Designing a nanobody against an Actinomycetes transcriptional regulator

The target is a transcriptional regulator from Actinomycetes, or possibly one domain of it: MALRGGTRFVVRFEDVFPAGCALVPESMGEVEDYDEKTGRRSPAKDKVTGQRVWQVRVMDLDPELGKRSRETTVKISADYQPVPPTGAPFEAVEFDGMTVTPYVSNNGRMAYSLRATGLRAPAGVTKKAAA

The starting nanobody is: EVQLVESGGGVVQPGRSLRLSCAASGFILRLRSMHWVRQAPGKGLEWIGWIIRRGRAFYNPSLKSLVTISRDDSTNTLYLQMNSLRAEDTAIYYCARPRGYLSSNELAYWGKGTLVTVSS

Folding the sequences together gives this model.
Amino acid sequence: MALRGGTRFVVRFEDVFPAGCALVPESMGEVEDYDEKTGRRSPAKDKVTGQRVWQVRVMDLDPELGKRSRETTVKISADYQPVPPTGAPFEAVEFDGMTVTPYVSNNGRMAYSLRATGLRAPAGVTKKAAA
Amino acid sequence: EVQLVESGGGVVQPGRSLRLSCAASGFILRLRSMHWVRQAPGKGLEWIGWIIRRGRAFYNPSLKSLVTISRDDSTNTLYLQMNSLRAEDTAIYYCARPRGYLSSNELAYWGKGTLVTVSS
């Protein structure tokens, strides 16, 4: 037990994405648990909130990152699948209720898990522009 | 070139306090999230805590009352204050920086570490 994992540290969106982020097209999906004994899949549940878990990939717009370092995953705990504000490819978004969980990966390196409770249009973009 | 150099380790008696330093070069420290991590002999990595861009620090719950992370923007230096040291605090202590901010999946830059030995 190299790292005390599982703790979700509450952060602001701008702490994670100070340059903002953009949704990767077609990346939203439900997280499922897989039961190897039965071969069955079932919706994963957030162990803290009990809600269903969704995931989406984003491009971090930080100009200091290279192309390979820009894409990351945000998990969203919500009762229904989150709907992007506009639906446009690579639309800019912000995340509500962000937390970060540090952990040690399978290759022994420290990494982060990003969670949110929803997504929204960036400040200065109306929600009605999105549908 | 990003470089991180830890210092301040050594042999210290139980119950004492110790402050470790991490001198950073090649980037502006206050604009990045920074971590302290340790590795005891024969054990895996243990995350101590981090300080984020706006200066707020977060800690491993098991160490929260024993450690404080701070930085000095004028000298580009990160600090780890450790209090009430015990034998189990013997470890190599590293400072580390992610490639991006908090979105990166990896701590890309590590120092060589500084050894702290807590012994009577």

Nothing here is measured; every structure and every effect on binding is a model's prediction.

1. Q: Is S33V, in the binder's CDR1, bad news for predicted binding? A: No, it's good news, and this mutant becomes the parent sequence, the best design so far, on which the next substitution is made. Neither serine nor valine holds a steady contact with the target, so contacts don't explain the gain. Valine may help the binder's own loop settle.

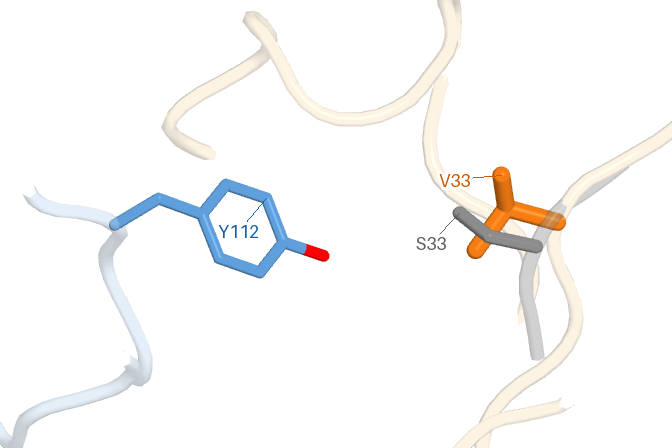
S33V is shown with target Tyr112, with the old side chain in gray, the new one in orange and the target in blue. Each close-up shows one of several predicted models, with close polar atoms joined by dashes; the text follows the consensus of the predictions, so the two can differ.

2. Q: Is predicted binding better after Y101G, in CDR3, or not? A: It's far worse, and the parent sequence stays. Binder Tyr101 rests against target Pro18 and Asp62, whereas glycine only grazes these and target Asp15 and Val16. Contacts gained elsewhere, with target Phe9 and Arg109, don't compensate. Removing the ring probably leaves a gap and loosens the loop.

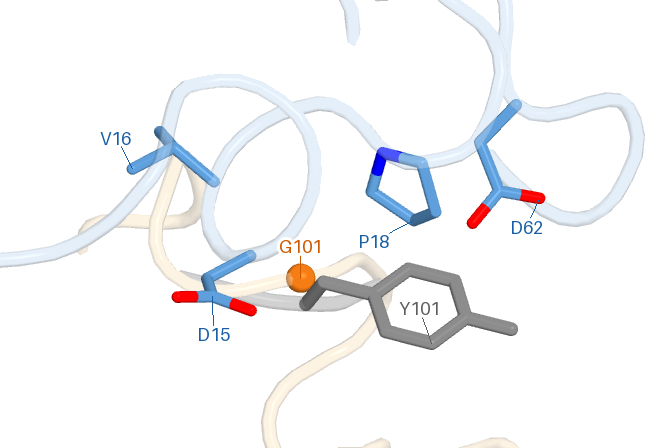
Y101G is shown with target Asp15, Val16, Pro18 and Asp62.

3. Q: Does Y101F reduce the binder's modelled affinity for the target? A: No, it leaves it about as is, and Tyr101 stays. Phenylalanine still lies against target Pro18, although the contact with target Asp62 goes, as does a salt bridge from binder Arg97 to target Glu64. This suggests that the ring matters much more than its hydroxyl.

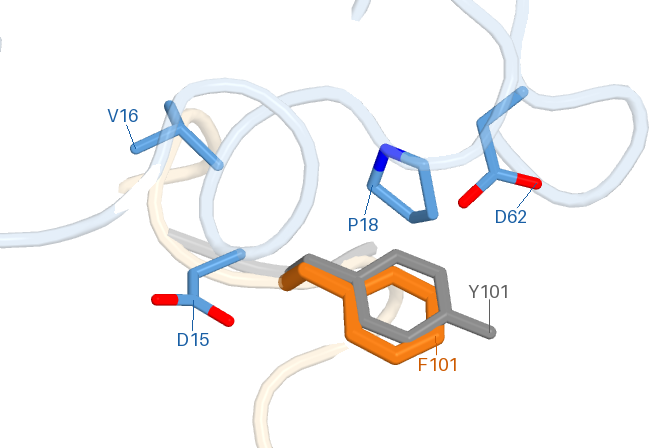
Y101F is shown with target Asp15, Val16, Pro18 and Asp62.

4. Q: May I ask whether F58Y, in CDR2, is bad news for computed binding? A: No, neither good nor bad, so it is not carried forward. Binder Phe58 touches target Phe9 and Val11. Tyrosine keeps the first contact and trades the second for a hydrogen bond to the backbone of target Val10, apparently an even exchange.

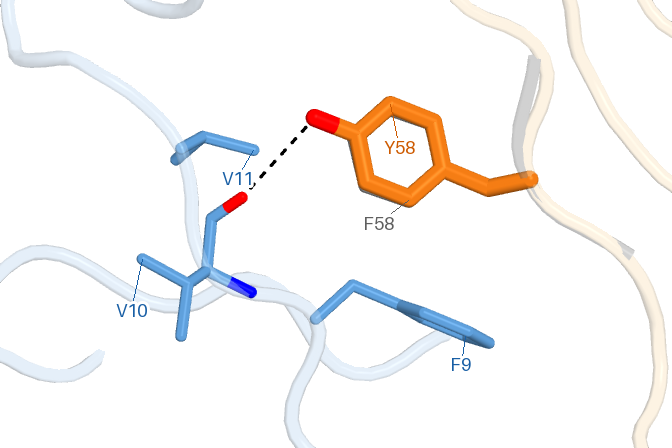
F58Y is shown with target Phe9, Val10 and Val11.

5. Q: Is binding expected to be better after S103R, in CDR3, or not? A: It's predicted to be much worse, so serine stays. Binder Ser103 sits against target Phe17 and hydrogen-bonds to target Asp60. Arginine instead forms a salt bridge with that aspartate and a hydrogen bond to the backbone of target Ser69. That sounds attractive, but binder Arg97, Arg99 and Tyr101 lose their contacts with target Glu64, Leu65 and Asp62, respectively. The long side chain seems to fit only at the expense of its neighbours.

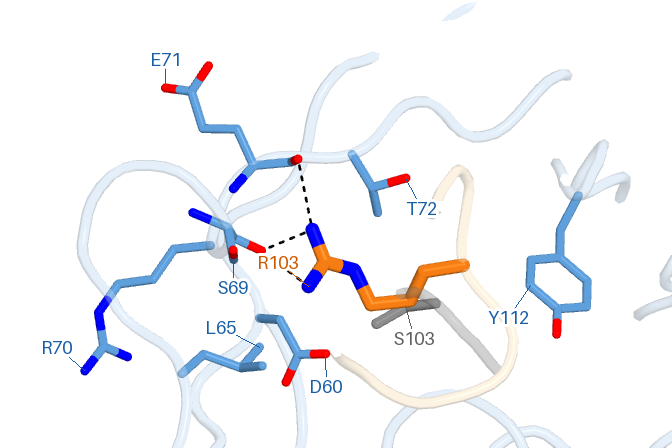
S103R is shown with target residues including Asp60, Leu65, Ser69 and Thr72.

6. Q: Does S103L reduce predicted affinity? A: Yes, it reduces it sharply, and the mutant is dropped. Leucine cannot make serine's hydrogen bond to target Asp60, and it leaves target Phe17 for Val16. The whole binder shifts, gaining some contacts but losing others, including the salt bridge from its Arg32 to target Glu64. Together with the arginine result, this suggests a site suited to something small and polar.

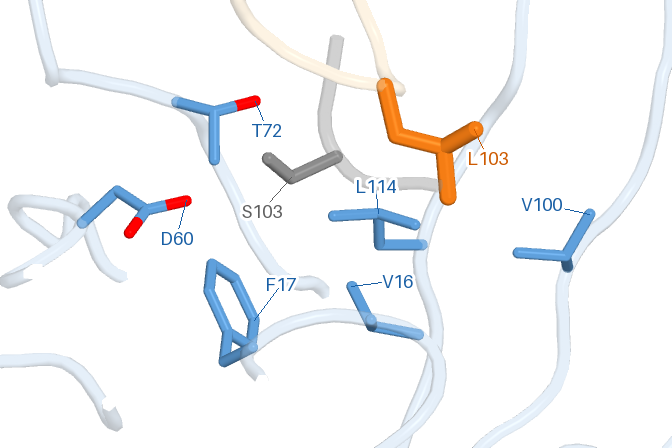
S103L is shown with target residues including Val16, Phe17, Asp60 and Thr72.

7. Q: Is L102Q, in CDR3, bad news for modelled binding? A: Yes, very bad news, and leucine stays. Binder Leu102 nestles against target Asp15, Val16 and Val100. With glutamine, the binder cannot be placed reliably, so there are no new contacts to compare. A polar amide is plausibly a poor match for the two greasy valines.

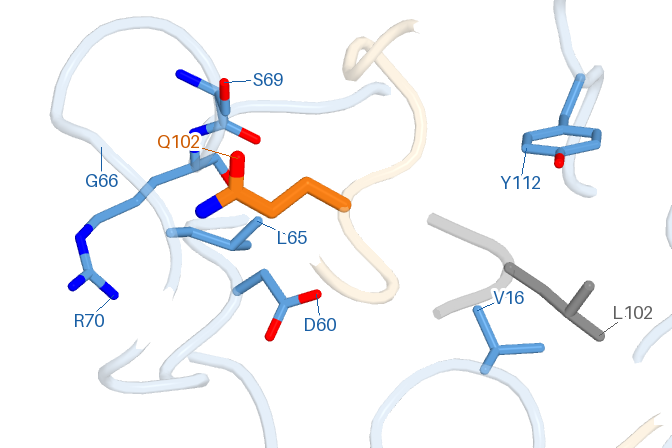
L102Q is laid onto the parent sequence's pose, with target residues including Val16, Asp60, Leu65 and Tyr112.

8. Q: Is computed binding better after N105S, in CDR3, or not? A: Not better; it's essentially unchanged, and the parent sequence stands. Binder Asn105 only brushes target Met110, Ala111 and Tyr112, while serine settles against Ala111. Binder Leu102 also reaches target Tyr112, and binder Ser103 gains a backbone hydrogen bond to target Thr72, with no clear net benefit.

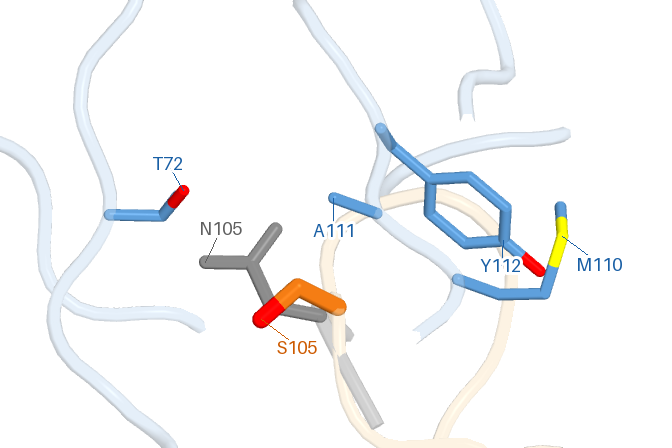
N105S is shown with target Thr72, Met110, Ala111 and Tyr112.

9. Q: Does N105G reduce the binder's predicted affinity? A: No, it raises it, and the parent sequence becomes S33V+N105G. Like asparagine, glycine only skims target Met110, Ala111 and Tyr112. Binder Tyr101 loses target Asp62, while binder Leu102 and Ser103 gain the same contacts as in the serine mutant, so those gains alone don't explain the improvement. Glycine may allow a backbone turn or a close approach that a side chain hinders.

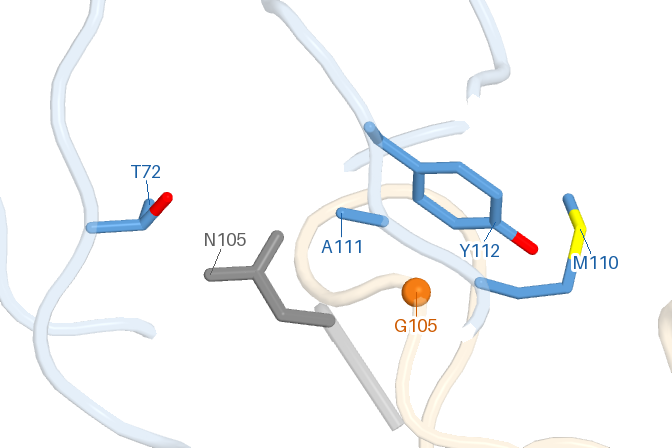
N105G is shown with target Thr72, Met110, Ala111 and Tyr112.

10. Q: If you don't mind my asking, is I28L, in CDR1, bad news for predicted binding? A: No, neither good nor bad, and it is not kept. Neither side chain has a lasting contact with the target, and the two are chemically alike. Binder Tyr101 regains target Asp62, to little apparent effect.

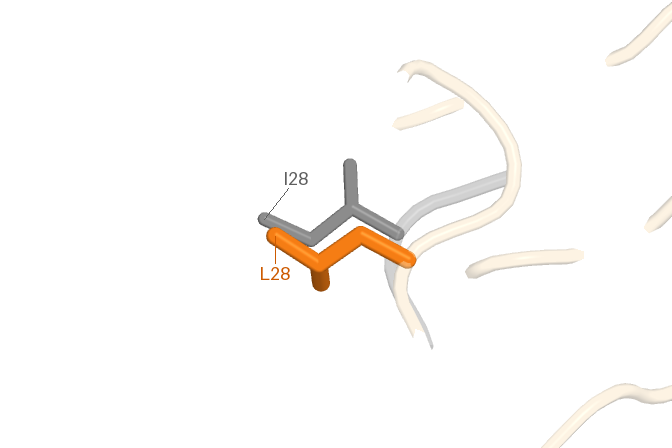
I28L is shown, with no target residue near enough to draw.

11. Q: Is modelled binding better after Y101L, or not? A: It's far worse, and tyrosine stays. In the parent sequence, Tyr101 leans on target Pro18; the mutant has no dependable placement from which to read contacts. Aromatic rings often stack well against proline, and a hydrophobic side chain without that flat face may be no substitute.

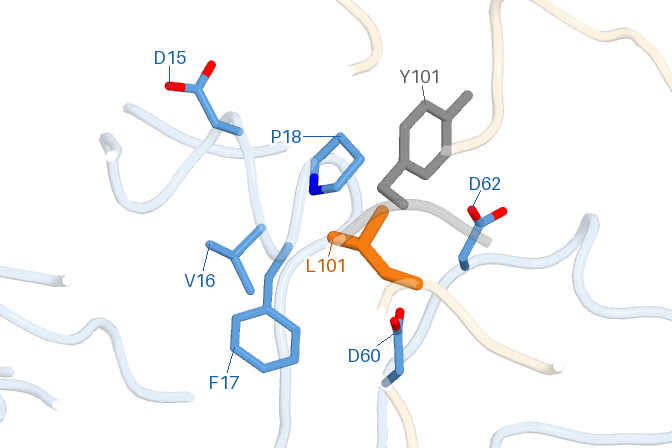
Y101L is shown with target residues including Val16, Phe17, Pro18 and Asp62.

12. Q: Does F58N, in CDR2, reduce computed affinity? A: No, it raises it, and the parent sequence is now S33V+F58N+N105G. Just before this substitution, binder Phe58 lies against only target Phe9, and asparagine does the same, so the contacts leave the gain unexplained. Perhaps a smaller polar group suits the position better than a large ring.

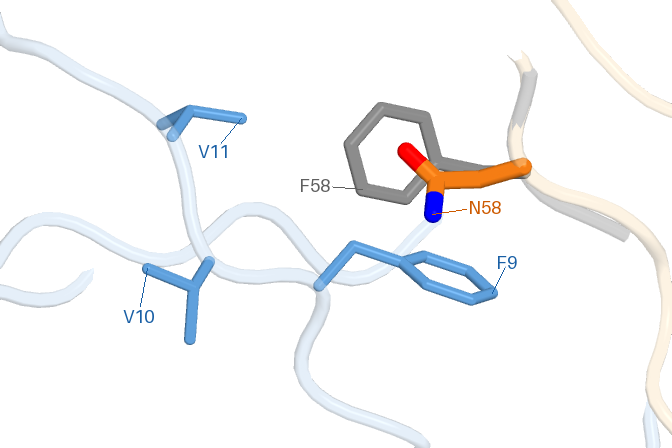
F58N is shown with target Phe9, Val10 and Val11.

13. Q: Is N58Y bad news for the binder's expected binding? A: Yes, it's bad news, and asparagine stays. Tyrosine keeps the contact with target Phe9 and again hydrogen-bonds to the backbone of target Val10, but binder Arg54 loses its packing against target Asp15. This agrees with the earlier mutants, where tyrosine matches phenylalanine and asparagine beats it. An added hydrogen bond need not improve a design.

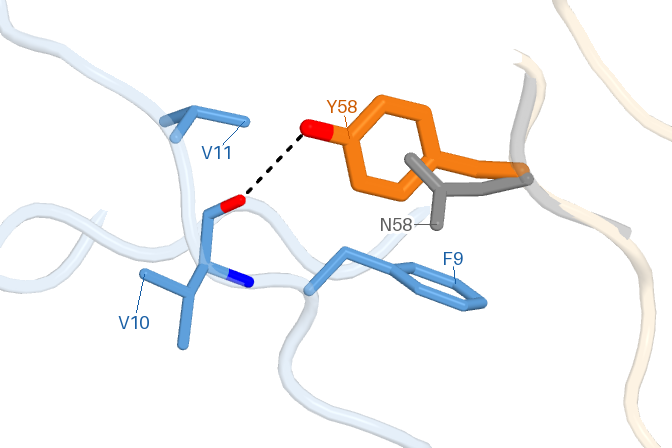
N58Y is shown with target Phe9, Val10 and Val11.

14. Q: Is predicted binding better after G105L, or not? A: It's worse, so glycine remains. Leucine presses against target Met110, Ala111 and Tyr112, which glycine hardly reaches. However, binder Leu107 loses target Met110, and Trp47 in the binder's framework loses target Leu3. Bulk here probably nudges other parts of the interface apart.

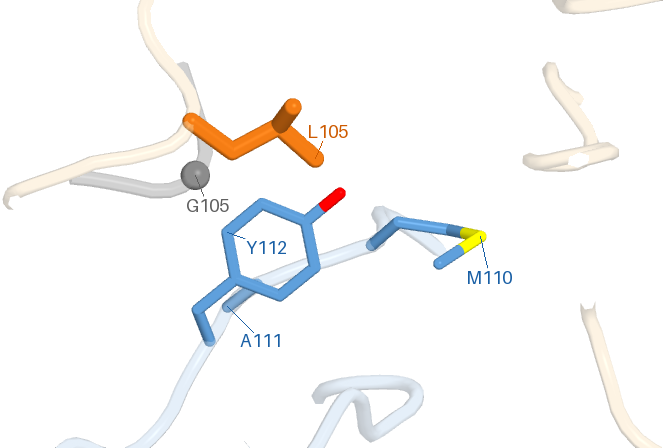
G105L is shown with target Met110, Ala111 and Tyr112.

15. Q: Does Y101I reduce modelled affinity? A: Yes, it reduces it greatly, and the parent sequence is unchanged. Isoleucine touches target Pro18 as tyrosine does, while binder Arg99 loses target Leu65. Merely reaching the proline seems insufficient. Among the replacements tried here only phenylalanine is tolerated, which points to aromatic shape.

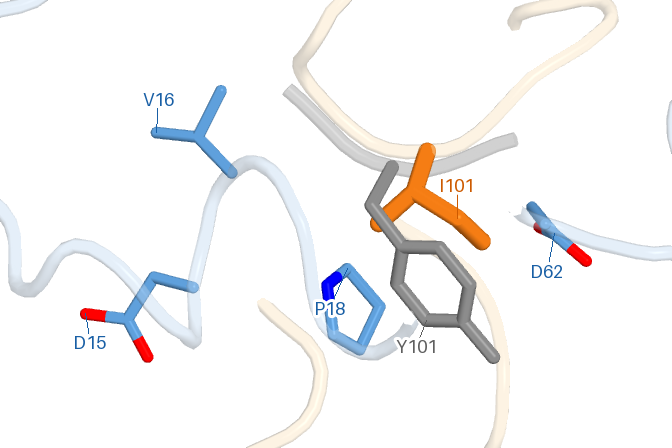
Y101I is shown with target Asp15, Val16, Pro18 and Asp62.

16. Q: May I ask whether R32W, in CDR1, is bad news for predicted binding? A: Yes, very bad news, and arginine stays. Binder Arg32 forms a salt bridge with target Glu64, whereas uncharged tryptophan finds no stable partner. Binder Arg54, Asn60 and Arg99 also lose their packing against target Asp15, Leu3 and Leu65, respectively. The charge pair may help hold the wider interface in place.

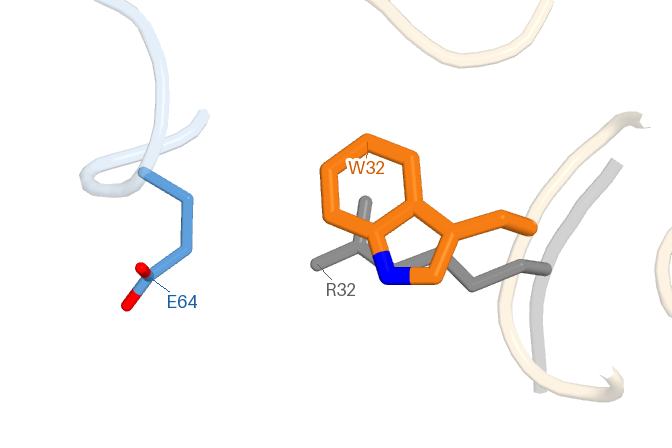
R32W is shown with target Glu64.

The best design overall is S33V+F58N+N105G. It is predicted to bind far better than the starting nanobody, and its interface is modelled with confidence.

Its sequence is: EVQLVESGGGVVQPGRSLRLSCAASGFILRLRVMHWVRQAPGKGLEWIGWIIRRGRANYNPSLKSLVTISRDDSTNTLYLQMNSLRAEDTAIYYCARPRGYLSSGELAYWGKGTLVTVSS

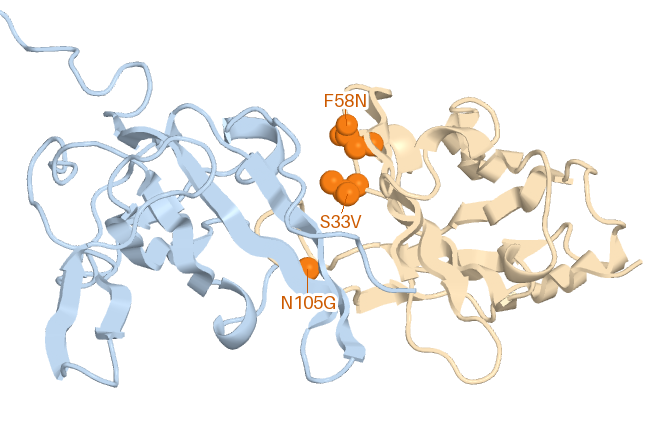
The whole final complex is shown with the target in pale blue, the binder in pale orange and the side chains changed by S33V+F58N+N105G as orange spheres.

Against this target, the predictions favor a CDR3 with an aromatic ring at binder position 101 against target Pro18, and a hydrophobic leucine at 102 against target Val16, Val100 and Tyr112. At binder position 103 they favor a small polar serine, which hydrogen-bonds to target Asp60 and, through a backbone bond, to target Thr72. In CDR1 they favor a positive Arg32 opposite target Glu64.

Around these positions, binder Trp47 and Trp50 cover a hydrophobic patch that includes target Phe9 and Pro102, binder His35 hydrogen-bonds to target Tyr112, and binder Arg54 pairs with target Asp15. No mutant tests these binder residues, so their importance is inferred from the modelled structure alone.

The predicted gains come from valine at binder position 33, asparagine at 58 and glycine at 105, none of which adds a target contact of its own. The predictions argue against losing the ring at binder position 101, putting a polar amide at 102, placing bulky side chains at 103 or 105, and trading the charge at 32 for tryptophan.